The target is the Bacterial toxin 50 domain-containing protein: MGNYTGGTAVNRQVSGDEIFYKYHGKDNRLGKTHNYVTQKQYTSEVELRNDLAILDEWGIEIDRVTTFRPPKGTWVSEGTAAKQVGDFTDEFRPGGGYQGLLDINNLPKSSWIRTDKLPEGFKQ

The starting nanobody, numbered sequentially along its chain, is: QLQLVESGGGLVQAGGSMRLSCAASGSFDIPTEGWHRQAPGKQRELVAAIIGGKLKYDDSVKGRFTISRDNTKNTVYLQMNSLKVEDTAVYYCARLVYDGIYDLYWGQGTQVTVSS

In silico complex, binder last:
């Protein structure tokens, strides 16, 4: 709840035609991004981190994106990412991007569309 | 449950050296940890940090303080050289922890007093 603007999220069921993206690295246990999805495609790491409020100090490498299409009726808890302020960096990341929580590991295999490595230009 | 225990503080003459240690007794491991300090009547401020293996220092301590980590002892050190009276403060170690949200664990603090 603290990860959403205003401290609340809206629970809803997906239509079955919705596409979600998870931006992640190899170690998915380390952060909000590894537990959360978005519906926006990003063109740079700085855009992604600002929009989803993912601090560098969390030590999360982001080098790939996984695309999902969950079946009609799948529950998602969604909202906008809350701002984040660093304790060890001078970071401020405003958030405001779409953020959803899906139980990805319990989705049918057909919901997993693909995983792509992000291009080198993404990190710039 | 993560516990952070600072040691090594005390009284030292200006120009002297001192090493602080921060031993951790548990882990929700994120590779981000460091030292803050609070002088009387001032807000707590960052002194030095290890952020994902990269070192960061406050400008007031660059060249004088060195942060380091001994992974085998799960201990972070702050080597303080060329100490000044204005370095007098309570020094706190801190470590990022993930338990559903990212939060900061603090040690109890150790007093460092620099006399002229």
């Amino acid at each position: 709840m603290g990860n959403y603007t205003g401290g609340t999220a809206v629970n809803r069921q997906v239509s079955g035609d919705e596409i979600f993206y998870k931006y992640h690295g190899k170690d998915n246990r380390l952060g909000k991004t590894h537990n959360y999805v978005t519906q926006k495609q990003y063109t740079s790491e700085v855009e992604l981190r600002n929009d989803l409020a993912i601090l560098d100090e969390w030590g999360i490498e982001i080098d790939r994106v996984t695309t999902f299409r969950p079946p009609k009726g799948t529950w998602v808890s969604e909202g906008t990412a809350a701002k984040q302020v660093g304790d060890f960096t001078d970071e401020f990341r405003p958030g405001g991007g779409y953020q959803g929580l899906l139980d990805i590991n319990n989705l049918p295999k057909s919901s997993w569309i693909r995983t792509d490595k992000l291009p080198e230009g993404f990190k710039q | 449950q993560l516990q952070l225990v600072e040691s090594g503080g005390g009284l030292v003459q200006a120009g002297g050296s001192m090493r602080l240690s921060c031993a951790a007794s548990g882990s929700f491991d994120i590779p981000t940890e460091g030292w803050h300090r609070q002088a009387p009547g001032k807000q707590r401020e960052l002194v030095a940090a290890i952020i994902g293996g990269k070192l960061k220092y406050d400008d007031s301590v660059k060249g004088r303080f060195t942060i380091s980590r001994d992974n085998t002892k799960n201990t972070v050190y702050l080597q303080m050289n060329s100490l000044k009276v204005e370095d007098t403060a309570v020094y706190y170690c801190a470590r990022l922890v993930y338990d559903g949200i990212y939060d900061l664990y603090w040690g109890q603090g150790t007093q460092v007093t620099v006399s002229s």

All structures and binding outcomes here are computed predictions, not measurements.

The first round makes the binder mutant Ala49Met; predicted binding is preserved. Ala49, in CDR2, rests against target Phe88, and methionine reaches target Thr89 as well. The pose shifts, and among other exchanges the binder gains a salt bridge to target Arg29 and loses one to target Asp90. These effects may cancel, and the starting design stays.

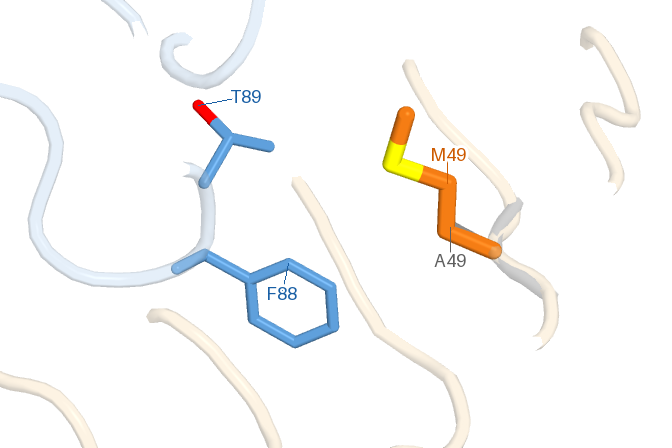
Ala49Met by target Phe88 and Thr89, with the old binder laid onto the new pose (old side chain gray, new orange, target residues blue). Here and below, any dashes link polar atoms that lie close in one sampled model; only those that persist from model to model count as bonds in the text.

With Leu104Lys in place, the binder is predicted to match the starting design. This CDR3 leucine touches target Asp87 and Phe88. Lysine forms a salt bridge with Asp87 but lets go of Phe88, apparently an even trade of nonpolar contact for charge pairing. The change is not kept.

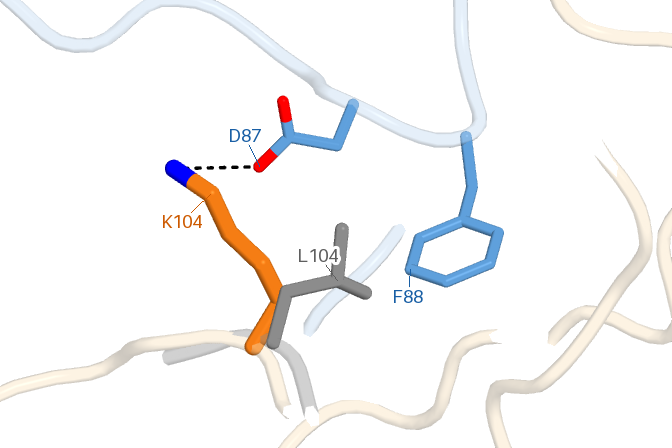
Leu104Lys beside target Asp87 and Phe88.

My read on Thr32Val is a large loss in predicted affinity. Thr32, in CDR1, hydrogen-bonds to the backbone of target Glu57 and lies against target Phe88, whereas the valine variant cannot be placed reliably. Valine has nearly threonine's shape but no hydroxyl, which suggests that the hydrogen bond matters.

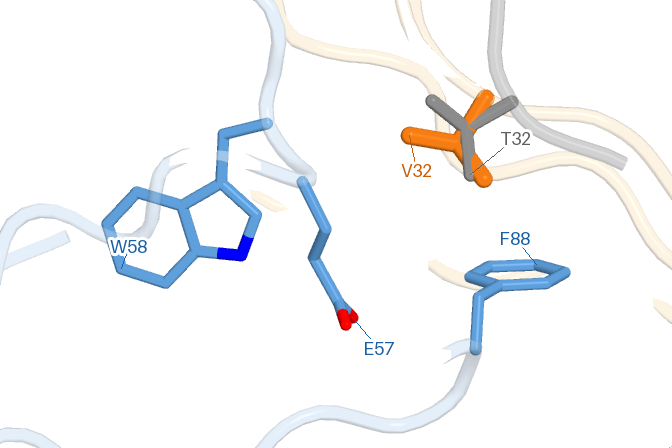
Thr32Val with target Glu57, Trp58 and Phe88.

The Ala94Asn substitution reduces predicted affinity for the target. Ala94, in CDR3, meets the ring of target Phe88, and with asparagine the binding mode becomes uncertain. A larger, polar amide probably fits poorly where a methyl group sat against an aromatic ring.

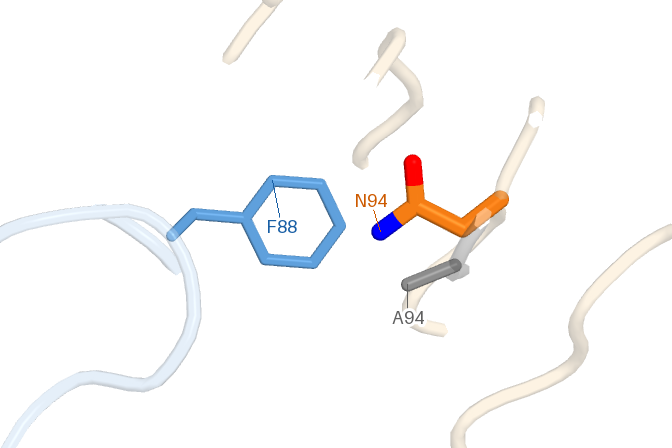
Ala94Asn next to target Phe88.

Thr32Arg + Ala49Leu weakens modelled binding. Both original residues touch target Phe88, and the threonine also bonds to the backbone of target Glu57. No dependable arrangement emerges for the variant. Crowding and loss of the hydroxyl are plausible causes, but this round cannot divide the blame.

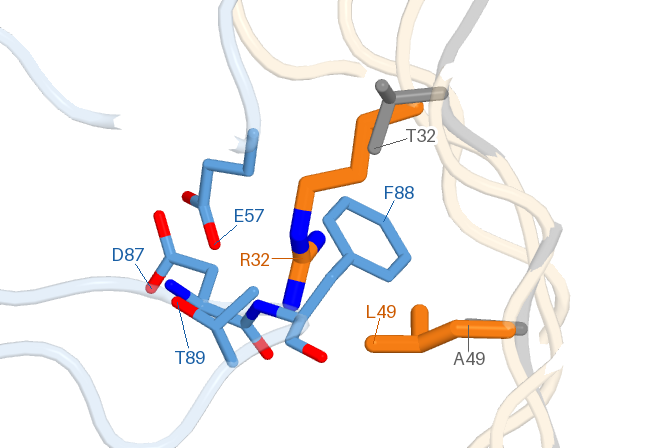
Thr32Arg + Ala49Leu laid onto the earlier pose, with target Glu57, Asp87, Phe88 and Thr89.

With Thr32Met, the binder is expected to rank far below the starting design. Again the contacts with target Glu57 and Phe88 give way to an uncertain pose. Methionine, valine and arginine differ widely, yet none supplies a hydroxyl close to the backbone, which may be what this position needs.

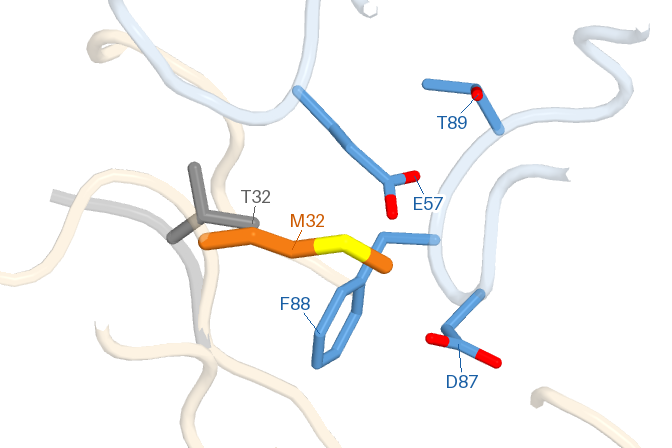
Thr32Met laid onto the earlier pose, with target Glu57, Asp87, Phe88 and Thr89.

The next mutant is Leu96Ser; predicted binding is diminished. Leu96, in CDR3, spans target Glu57 and Phe88, while the serine variant settles into no trustworthy pose. A short, polar side chain presumably leaves part of the phenylalanine uncovered. The starting design remains the best design so far.

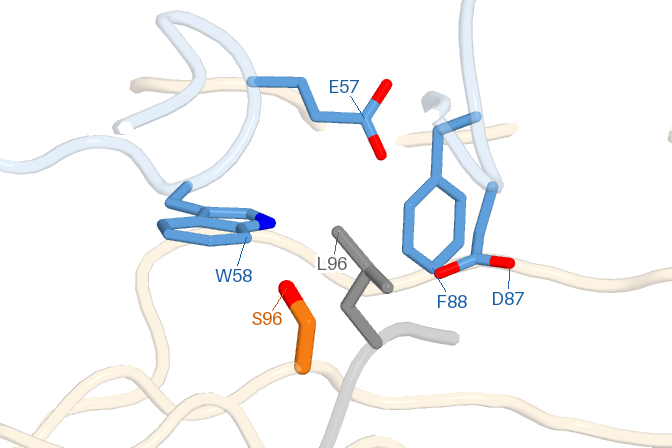
Leu96Ser among target Glu57, Trp58, Asp87 and Phe88.

With Tyr102Gly in place, the binder is predicted to outperform the starting design. The CDR3 tyrosine leans on target Trp58, which glycine only grazes. However, binder Pro31 and Tyr98 now meet Trp58, and Tyr98 also reaches target Ile60, although binder Ile30 leaves Trp58 and binder Lys56 loses its salt bridge to target Asp90. Removing the bulky ring may let the loops settle more closely. Gly102 is carried forward.

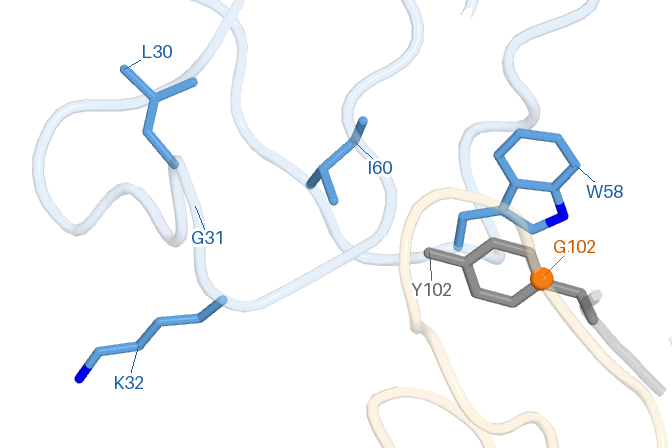
Tyr102Gly near target Lys32, Trp58 and Ile60.

I read Gly52Val + Ile101Phe as a gain in predicted affinity. In CDR2, Gly52 has no consistent partner, whereas valine rests on target Glu57 and Gly59. In CDR3, phenylalanine keeps isoleucine's contacts with target Asn3 and Trp58 but drops target Tyr36. Binder Thr32 and Ile51 also gain packing on target Glu57 and Thr89, respectively. Valine may fill an empty space, though neither change is tested alone. Both are kept.

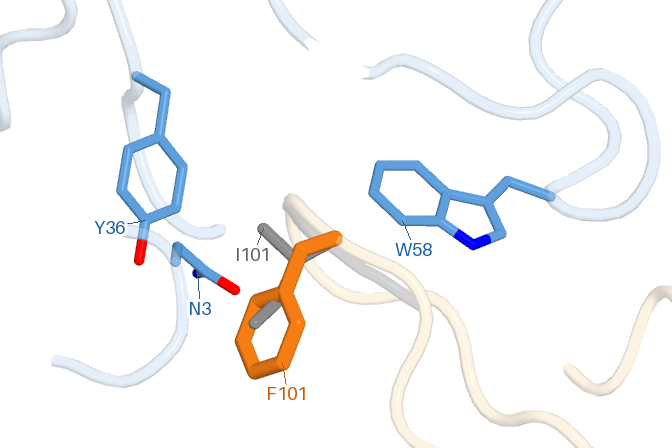
Ile101Phe with target Asn3, Tyr36 and Trp58.

The Glu33Ile substitution reduces computed affinity. Either side chain at this CDR1 position only brushes target Phe88, so direct contacts do not explain the result. Binder Pro31 and Leu96 lose their packing on target Trp58, and binder Thr32 its packing on target Glu57, hinting that the glutamate helps position other binder residues.

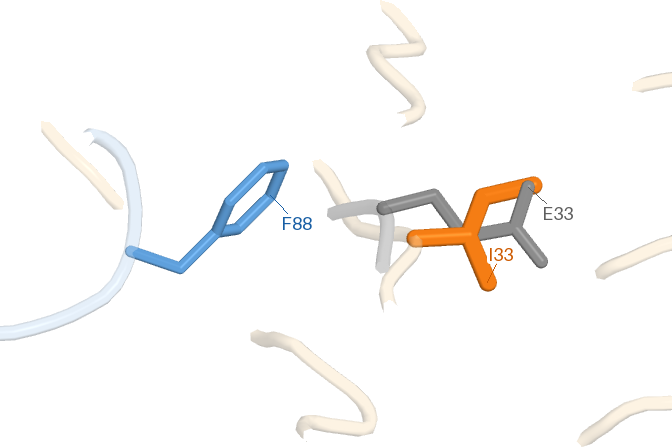
Glu33Ile near target Phe88.

Phe101Gly is predicted to weaken binding. The CDR3 phenylalanine lies against target Asn3 and Trp58, while glycine scarcely reaches the tryptophan. Binder Asp99 also loses a hydrogen bond to target His34. Unlike its neighbour at 102, position 101 seems to need a substantial hydrophobic side chain, perhaps also to steady the loop.

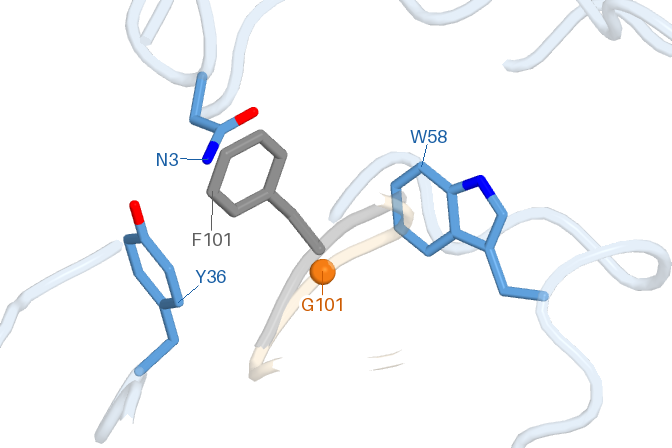
Phe101Gly with target Asn3, Tyr36 and Trp58.

With Pro31Asn + Val52Arg, the binder is expected to rank below the best design so far. In CDR1, asparagine keeps proline's contact with target Trp58, hydrogen-bonds to its backbone and touches target Gly59. Arginine gives up valine's packing on target Glu57 and forms salt bridges with target Asp56 and Glu61, but sits near the like charge of target Arg49. Binder Thr32, Ile51 and Asp99 all lose contacts. Repulsion and the cost of stripping water from polar groups may outweigh the new bonds.

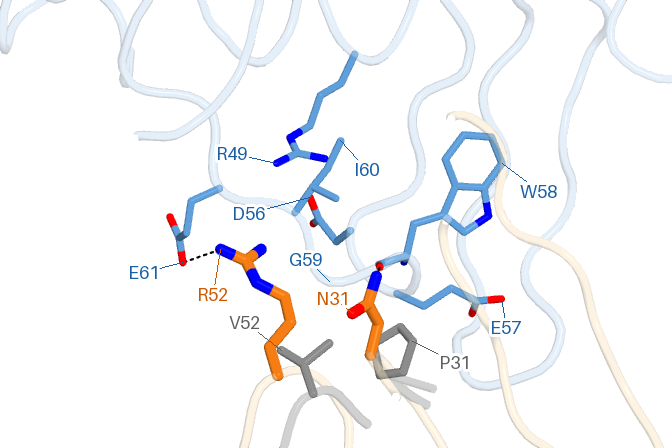
Pro31Asn + Val52Arg with target Arg49 and the stretch from Asp56 to Glu61.

In the mutant Pro31Trp, predicted binding is diminished. Proline's compact ring sits against target Trp58, but the new tryptophan lies on target Gly59 instead. It is probably too large for the same spot, so proline stays.

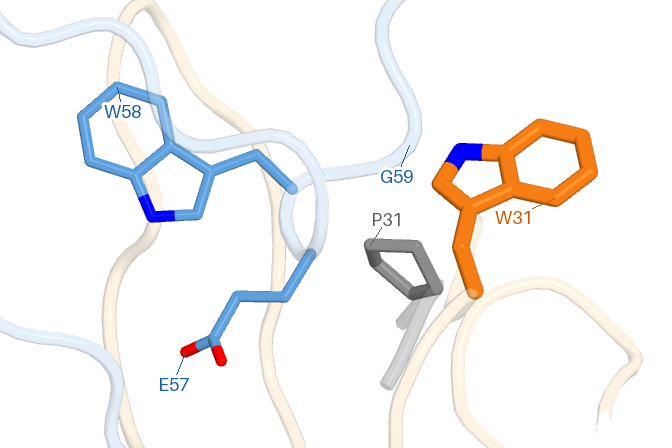
Pro31Trp beside target Glu57, Trp58 and Gly59.

With Tyr98Phe + Gly100Gln in place, the binder is predicted to fall far short of the best design so far. In CDR3, Tyr98 contacts target Trp58 and Ile60, whereas phenylalanine lies on target Thr33. Position 100 stays at the fringe of the interface. Binder Phe101 picks up target Tyr36, but binder Asp99 loses hydrogen bonds to target His34. Losing either the tyrosine hydroxyl or glycine's backbone freedom could reshape the loop.

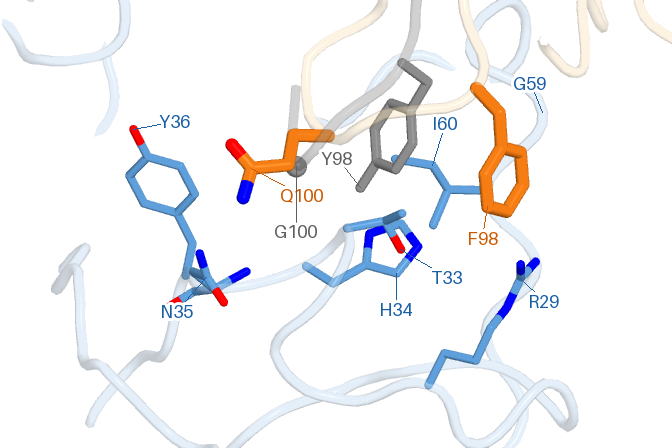
Tyr98Phe + Gly100Gln with target Thr33, His34, Tyr36 and Ile60.

My read on Leu104Thr is a gain in predicted affinity. Threonine keeps leucine's packing on target Asp87 and Phe88 and adds a hydrogen bond to Asp87, which binder framework residue Trp106 now touches too. Lysine earlier engaged the aspartate at the expense of Phe88; threonine's hydroxyl and methyl appear to serve both. The change is carried forward.

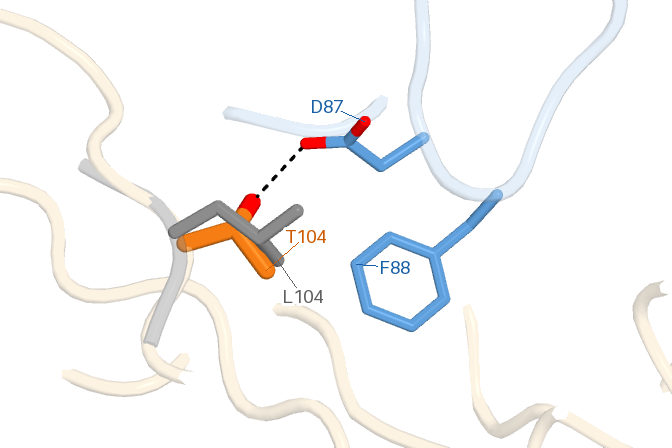
Leu104Thr beside target Asp87 and Phe88.

The Asp29Asn + Tyr98Arg substitutions reduce modelled affinity. Asp29, in CDR1, forms a salt bridge with target Arg29, while neutral asparagine finds no lasting partner. Arginine at binder position 98 bonds to the backbone of target Trp58 and touches target Gly59 and Ile60, but gives up tyrosine's packing on target Thr33 and Trp58. Binder Asp99 again loses a hydrogen bond to target His34. Either change could be responsible.

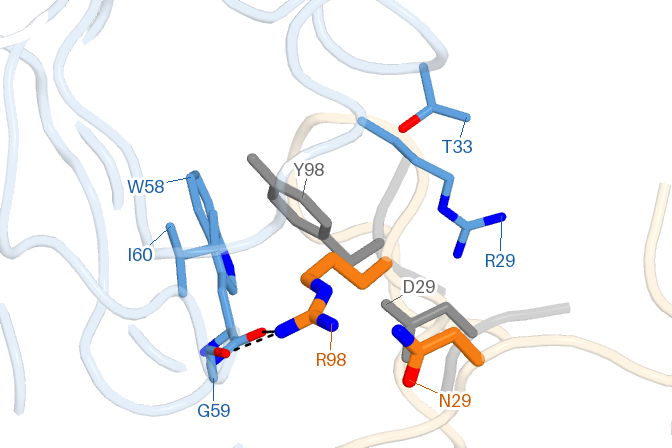
Asp29Asn + Tyr98Arg with target Arg29, Thr33, Trp58, Gly59 and Ile60.

Thr32Ser + Gly102Phe greatly weakens predicted binding. Serine retains the hydrogen bond to target Glu57 and the contact with target Phe88, but no longer packs against Glu57. Phenylalanine covers target Trp58 and Ile60, just the contacts binder Tyr98 loses. Binder Asp99 drops a backbone hydrogen bond to target His34, although binder Lys56 regains its salt bridge to target Asp90. A ring at 102 may displace Tyr98, consistent with Tyr102Gly, but serine could share the blame.

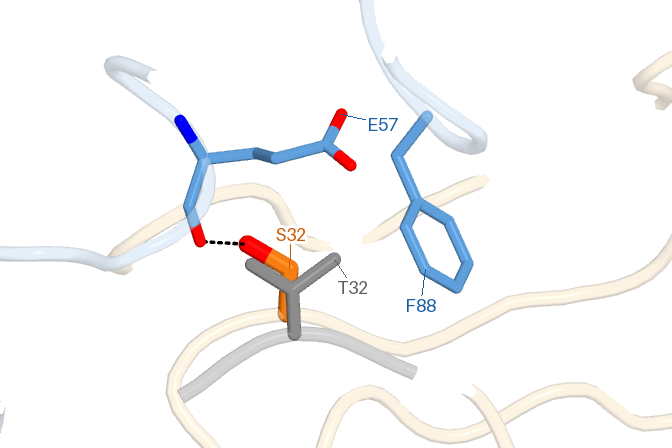
Thr32Ser with target Glu57 and Phe88.

With Val52Arg + Ala94Leu, the binder is expected to rank below the best design so far. Arginine trades packing on target Glu57 for a salt bridge with target Glu61. Leucine still touches target Phe88, but binder framework residue His36 leaves that ring, and binder Ile51 leaves target Glu57 and Thr89. The extra bulk at either position may push neighbours away, and neither change is kept.

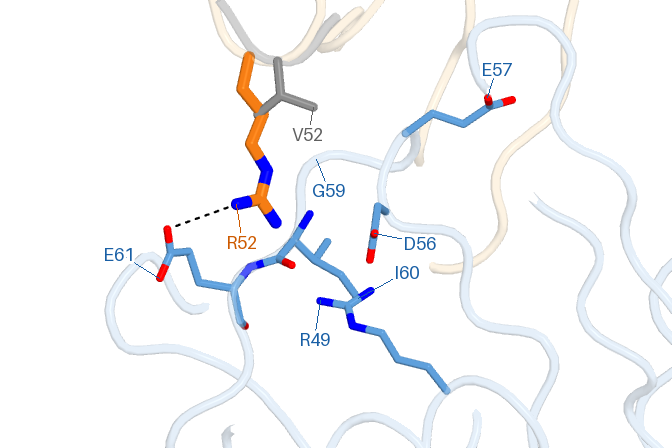
Val52Arg with target Arg49, Asp56, Glu57, Gly59 and Glu61.

The best design overall carries Gly52Val + Ile101Phe + Tyr102Gly + Leu104Thr, has a confidently modelled interface and is predicted to bind far better than the start: QLQLVESGGGLVQAGGSMRLSCAASGSFDIPTEGWHRQAPGKQRELVAAIIVGKLKYDDSVKGRFTISRDNTKNTVYLQMNSLKVEDTAVYYCARLVYDGFGDTYWGQGTQVTVSS

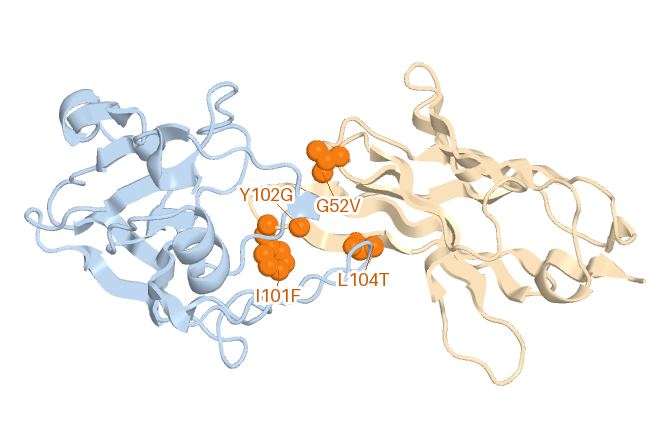
The whole final complex, with the target pale blue, the binder pale orange and side chains that differ from the start as orange spheres.

The predictions favor a binder that closely surrounds the target's Phe88 and Trp58. Around Phe88, that means binder His36, Leu46 and Ile51, a small Ala94 and a hydrophobic Leu96. Threonine suits binder positions 32 and 104, combining packing with hydrogen bonds to target Glu57 and Asp87, respectively. Around Trp58, the predictions favor the binder's compact Pro31 and aromatic Tyr98 and Phe101, with Gly102 leaving room and Val52 on neighbouring target Glu57 and Gly59. Binder Asp29 and Asp99 add polar links to target Arg29 and His34. Support for binder positions 29, 52 and 98 comes only from paired changes, and for 36, 46, 51 and 99 only from modelled contacts.

In the binder, the predictions argue against replacing Thr32, polar residues at 94 or 96, bulky rings at 31 or 102, isoleucine at 33, glycine at 101 and, less certainly, arginine at 52. They show no advantage for a new salt bridge that comes at the cost of existing packing.